# Nanobody design against a MerR family regulator

The binder covers a mostly helical surface of a MerR family transcriptional regulator from Actinomycetes. On one side lies a short loop between helices, and on the other a helix face bearing a glutamate, a histidine and several small or nonpolar residues. All structures and binding outcomes described here come from computation, with nothing measured.

Target sequence: MSPSDVDPTQGVYGISVAADLVGMDPQSLRLYERRGLLEPARSDGGTRRYSSDDLARLERIGHLLAAGLNLAGIAKVLQLETENARLRAELELAQAPDAAPTPRPTRRRRTD

Starting nanobody (VHH): EVQLVESGGGLVQAGGSLRLFCAASGFTVSSKVMSWLRQAPGKRREWVALILSLGSTNYADSVKDRFTISRDNAKNTVSLQMNSLKPEDTAIYFCARTKITDNVRDEESVEYWGQGTQVTVSS

Numbering runs sequentially along each chain, without an antibody scheme. At the start, the binder's CDR2 lies against target E59, G62, H63 and A66 and reaches across to L21 and V22. CDR3 meets the target loop from G23 to D25, as well as L65 to A67. In CDR1, binder K32 forms a salt bridge with target D20. Each step is made on the best design so far and compared with it.

## CDR2 at target V22 and H63

Step 1. Given S53L, the model would expect diminished binding. Binder S53 hydrogen bonds to the backbone of target L21 and rests against V22. Leucine touches both residues but cannot make that bond, and the salt bridge from binder K32 to target D20 also disappears.

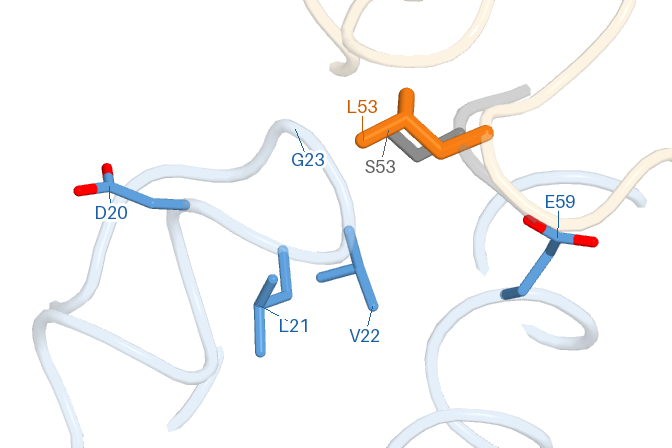
S53L near target D20, L21, V22 and E59, with the old side chain in gray, the new one in orange and target residues in blue. Dashes in these pictures mark polar contacts in a single prediction; some don't hold up in repeat predictions, and the text doesn't count them.

Step 2. The computed verdict on S53I is improved binding, and the substitution is kept. Isoleucine makes the same trade as leucine and also loses the salt bridge, but it preserves two contacts that leucine disrupts: binder L52 with target G62, and binder K99 with target M24. Binder R105 also gains a hydrogen bond to the backbone of target A67. Branching close to the backbone may suit this spot better than leucine's shape.

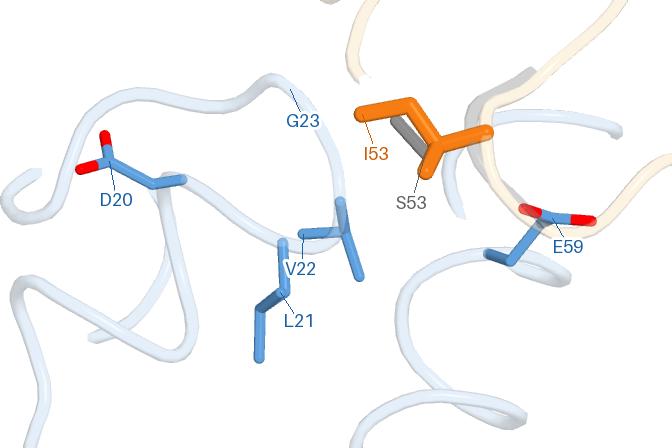
S53I near target D20, L21, V22 and E59.

Step 3. With N58R, predicted affinity for the target decreases sharply. Binder N58 hydrogen bonds to both the backbone and side chain of target H63 and touches A66. The arginine variant cannot be placed reliably, perhaps because a long, charged side chain suits this alanine-rich patch poorly.

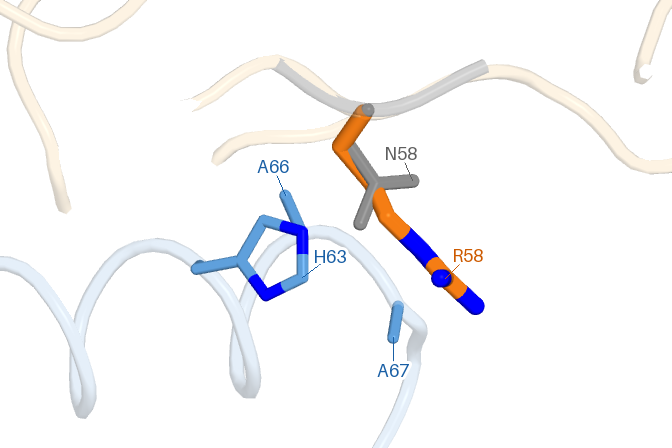
N58R beside target H63, A66 and A67.

Step 4. Predicted affinity for the N58F variant goes up, making it the best design so far. Phenylalanine gives up the hydrogen bonds to target H63 and spreads across H63, A66 and A67. Binder K32 regains its salt bridge, while binder L54 and G55 lose their backbone bonds to target E59. Covering this patch with a nonpolar ring appears to outweigh the lost bonds.

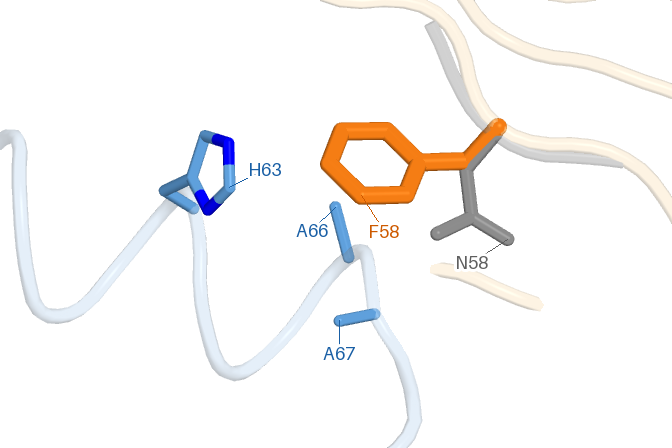
N58F beside target H63, A66 and A67, with the old binder laid onto the new pose.

## CDR3 along the target loop

Step 5. The K99R variant is expected to bind about as well as the best design so far, which stays in place. Binder K99 forms a salt bridge with target D25, touches M24 and hydrogen bonds to its backbone. Arginine keeps the salt bridge and leans on D25 in place of M24, so either positive side chain seems acceptable.

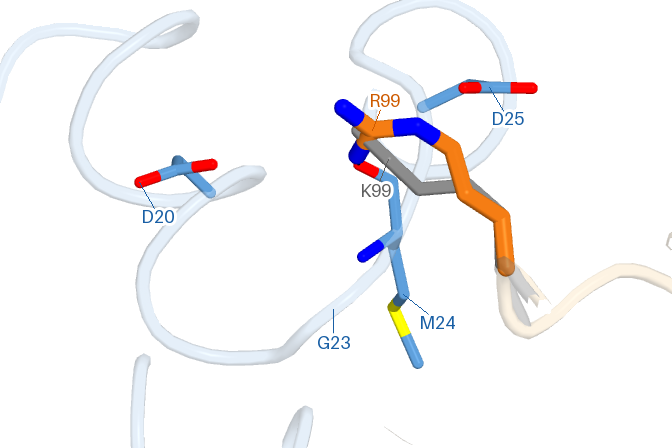
K99R with target D20, G23, M24 and D25.

Step 6. For I100M, the predicted consequence is a large loss in complex formation. Binder I100 sits among target M24, G62 and L65 and makes a backbone-to-backbone hydrogen bond with G23. Methionine reaches the same three residues, but that bond is gone, as is the binder's K32 salt bridge. The stiffer isoleucine may hold the backbone where it can pair with the target loop.

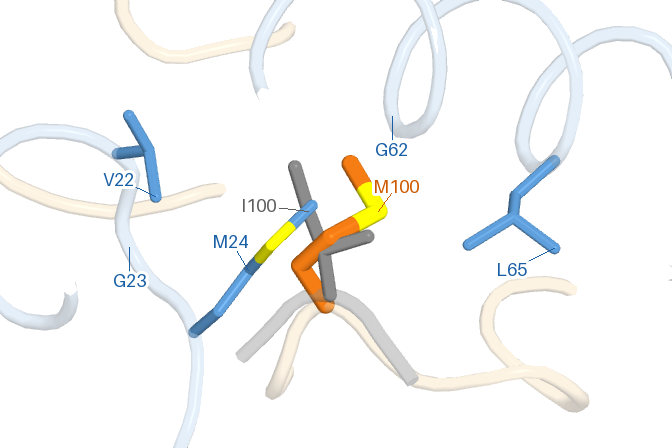
I100M among target G23, M24, G62 and L65.

## CDR2 over target H63, A66 and A67

Step 7. Given L52K+F58W, the model would expect greatly diminished binding. Binder L52 and F58 both cover target H63 and A66, and replacing them leaves no dependable pose. A buried charge or an oversized ring could be responsible, but the two effects cannot be separated.

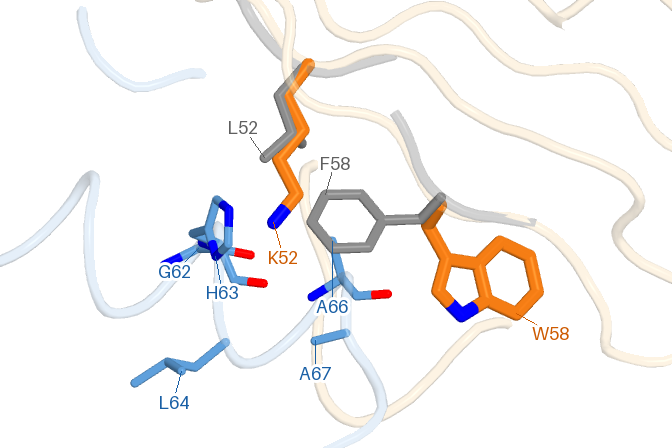
L52K+F58W laid onto the earlier design's pose, near target G62, H63, A66 and A67.

Step 8. The modelled verdict on F58Y is much reduced binding. Tyrosine covers target H63, A66 and A67 just as phenylalanine does, yet binder L50 and L52 both come away from A66 and the binder's K32 salt bridge breaks. Accommodating the hydroxyl may disturb the neighboring packing.

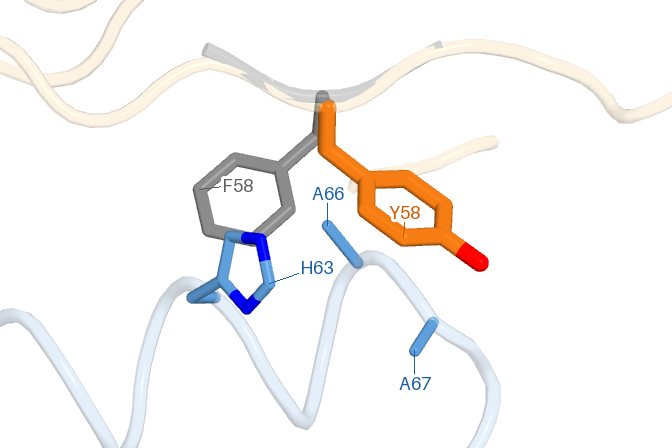
F58Y beside target H63, A66 and A67, with the old binder laid onto the new pose.

## Contacts around target L21 to M24

Step 9. With I100H, affinity is predicted to decrease steeply. Histidine still touches target M24 and G62 and adds a hydrogen bond to the G62 backbone, but it loses L65 and the backbone pairing with G23. Binder K32 and K99 both lose their salt bridges. As with methionine, the missing G23 bond suggests a poorly seated CDR3.

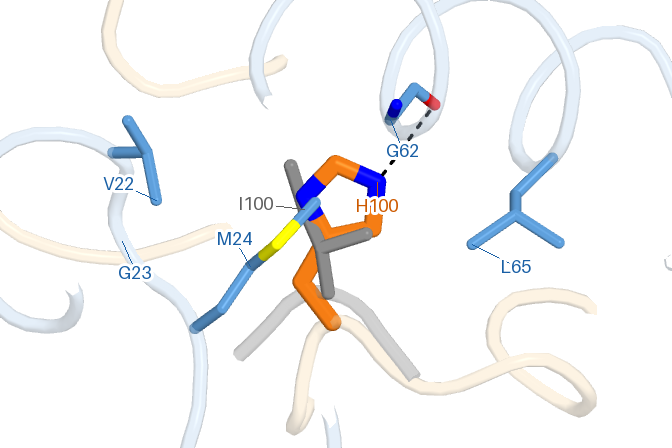
I100H among target G23, M24, G62 and L65.

Step 10. Predicted affinity for the L54Y variant goes down. Binder L54 rests against target E59. Tyrosine keeps that contact and adds hydrogen bonds to target E59 and the L21 backbone, so the contacts do not explain the decline.

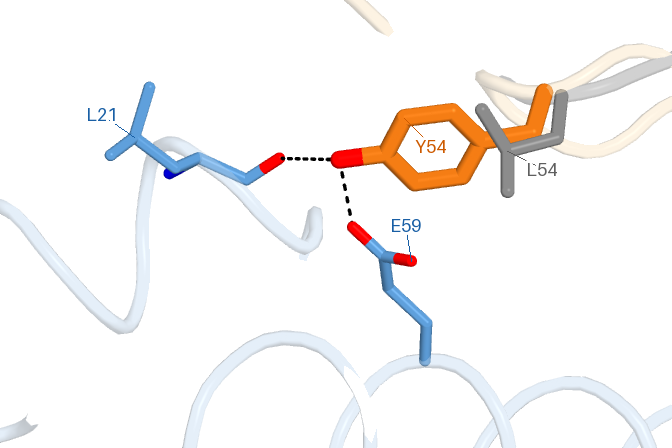
L54Y with target L21 and E59.

Step 11. The I53W+I100H variant is expected to bind far more weakly than the best design so far. It replaces the isoleucines that touch target V22 and M24, and no trustworthy complex emerges. I100H is already very costly alone, so the effect of tryptophan is unknown.

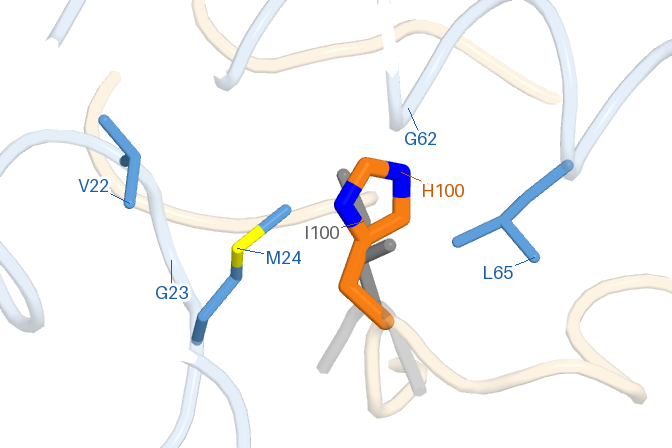
The I100H substitution of I53W+I100H, with target G23, M24, G62 and L65.

Step 12. The computed effect of I53E on complex formation is a large loss. Binder I53 lies against target V22, whereas the glutamate variant has no well-defined placement. A carboxylate probably pays heavily for leaving water beside this nonpolar residue.

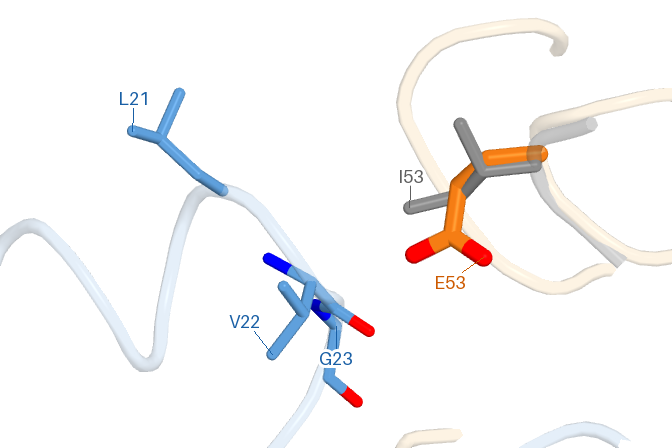
I53E laid onto the earlier design's pose, near target L21, V22 and G23.

## CDR3 near target D25 and Y32

Step 13. Given K99R+T101G, the model would expect improved binding, and both substitutions carry forward. Binder R99 keeps the hydrogen bond to the backbone of target M24 and touches D25 without a salt bridge. Binder T101 only grazes target Y32 and L65, whereas G101 hydrogen bonds to Y32 through its backbone. Since K99R alone makes little difference, the gain probably depends on glycine, alone or together with arginine. Having no side chain may let this position approach more closely.

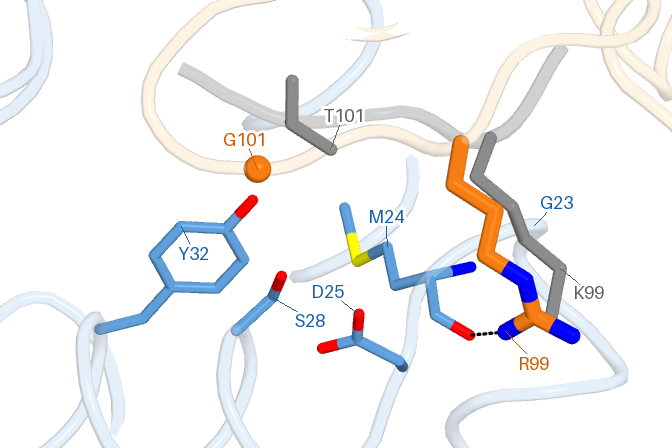
K99R+T101G with target M24, D25, S28 and Y32.

## The target helix from E59 to A67

Step 14. The predicted verdict on I53V+F58Y is greatly reduced binding. Valine keeps the contact with target V22 and adds G23, and tyrosine adds a hydrogen bond to target H63. However, binder I100 loses its backbone bond to target G23, and binder E111 comes close to the similarly charged target D25. F58Y is costly alone in step 8, so valine cannot be judged from this pair.

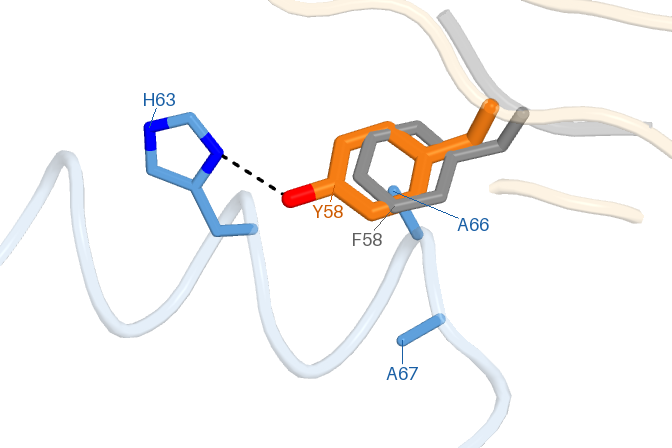
The F58Y substitution of I53V+F58Y, beside target H63, A66 and A67.

Step 15. With V104Y, modelled affinity decreases sharply. Binder V104 sits against target L65 and A66. Tyrosine hydrogen bonds to the A66 backbone but leaves L65. Binder L50 and L52 also lose target A66, and binder G101 loses its bond to target Y32, suggesting that the ring is too bulky here.

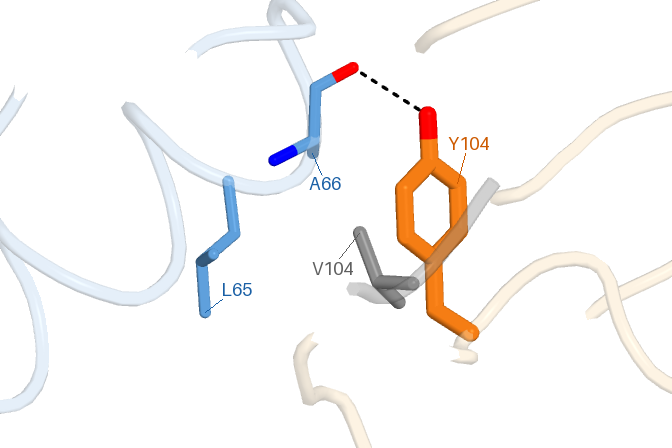
V104Y with target L65 and A66.

Step 16. Predicted affinity for the L52Y variant goes down a long way. Binder L52 covers target H63 and A66, whereas tyrosine contacts target V22 and E59 and bonds to the E59 backbone. The whole pose shifts, and binder L50, I53 and L54 lose their packing partners. The original arrangement apparently has no room for the ring.

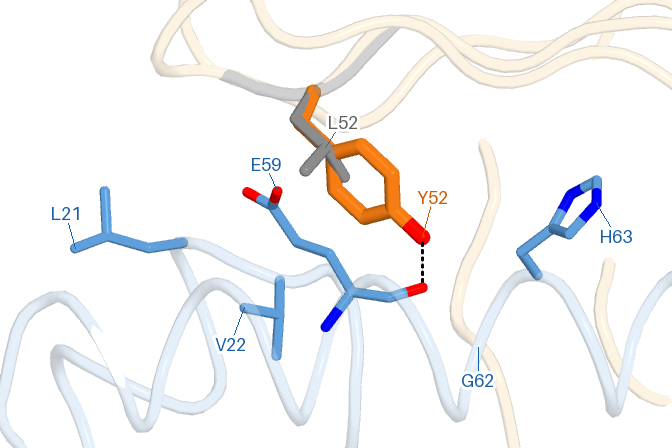
L52Y near target V22, E59, G62 and H63, with the old binder laid onto the new pose.

Step 17. The S56R variant is expected to show much weaker binding than the best design so far. Binder S56 only brushes target H63, yet arginine leaves the complex without a reliable pose. That light contact does not explain the loss, though bulk or repulsion from nearby target R60 might.

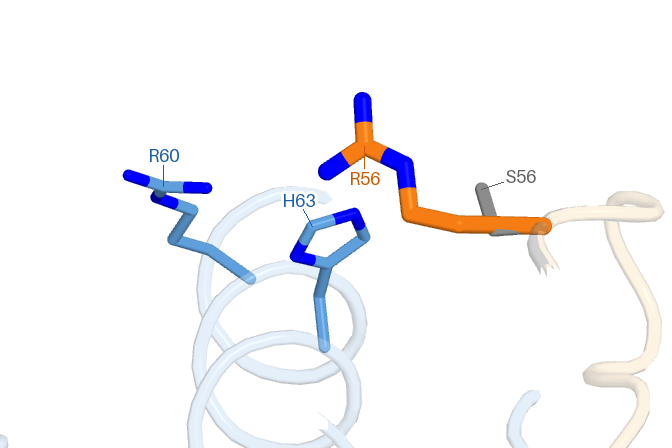
S56R laid onto the earlier design's pose, near target R60 and H63.

Step 18. For the reversion F58N, the predicted consequence is a large loss in complex formation. Asparagine recovers its hydrogen bonds to target H63 but no longer reaches A67. Binder L52 leaves target A66, and binder G101 loses its bond to target Y32. This supports the inference from step 4 that nonpolar coverage matters more here than hydrogen bonding.

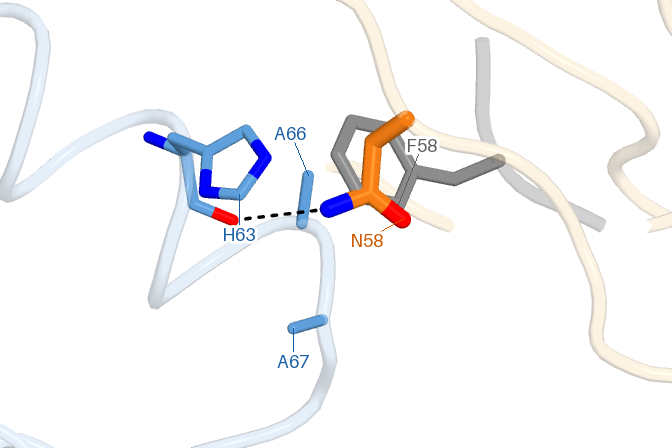
F58N beside target H63, A66 and A67.

Step 19. Given S31R+F58Y, the model would expect diminished binding. Binder S31 scarcely reaches target D20, and arginine finds no consistent partner. Tyrosine stays on target A66 and A67 but exchanges packing against H63 for a hydrogen bond. The decline agrees with the other Y58 variants, although it is milder and cannot be assigned to either substitution alone.

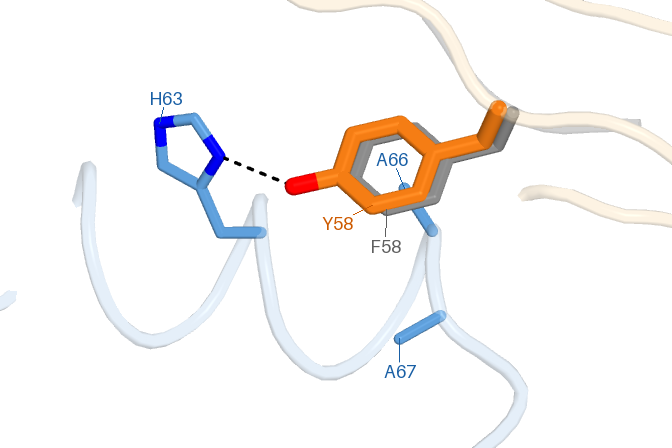
The F58Y substitution of S31R+F58Y, beside target H63, A66 and A67.

## The whole interface

The best design overall comes from step 13 and carries S53I+N58F+K99R+T101G. Its predicted binding is far better than that of the starting nanobody, and its interface is modelled with confidence.

Final sequence: EVQLVESGGGLVQAGGSLRLFCAASGFTVSSKVMSWLRQAPGKRREWVALILILGSTFYADSVKDRFTISRDNAKNTVSLQMNSLKPEDTAIYFCARTRIGDNVRDEESVEYWGQGTQVTVSS

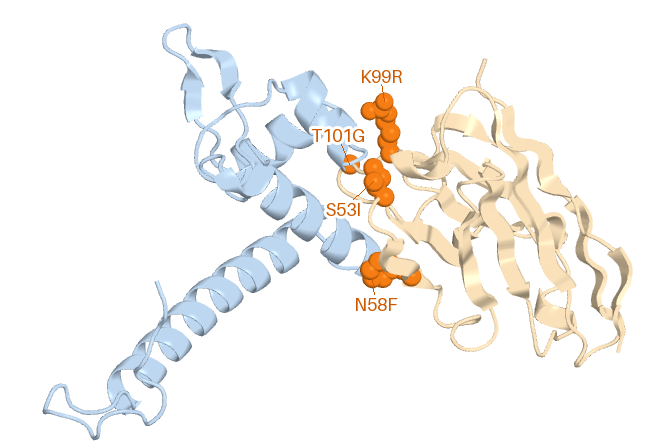
The whole final complex, with the target in pale blue, the binder in pale orange and side chains that differ from the start as orange spheres.

The predictions favor close, nonpolar coverage of the target helix around H63, A66 and A67. Binder L50, L52, F58 and V104 converge on target A66, and binder R105 hydrogen bonds to the backbone there. Phenylalanine is the best residue tried at binder position 58, as is isoleucine at 53 against target V22.

Along the target loop, they favor a CDR3 that can bond through its backbone: binder I100 to target G23 and S28, and a glycine at binder position 101 to target Y32. Positive side chains face the acidic residues, with lysine or arginine at binder position 99 near target D25 and binder K32 near target D20.

The substitutions to avoid in the binder are glutamate or leucine at 53, arginine at 56 or 58, methionine or histidine at 100, and tyrosine at 52, 54, 58 or 104. Several of these add hydrogen bonds and still lower predicted binding, so side-chain fit appears to be the better guide on this surface.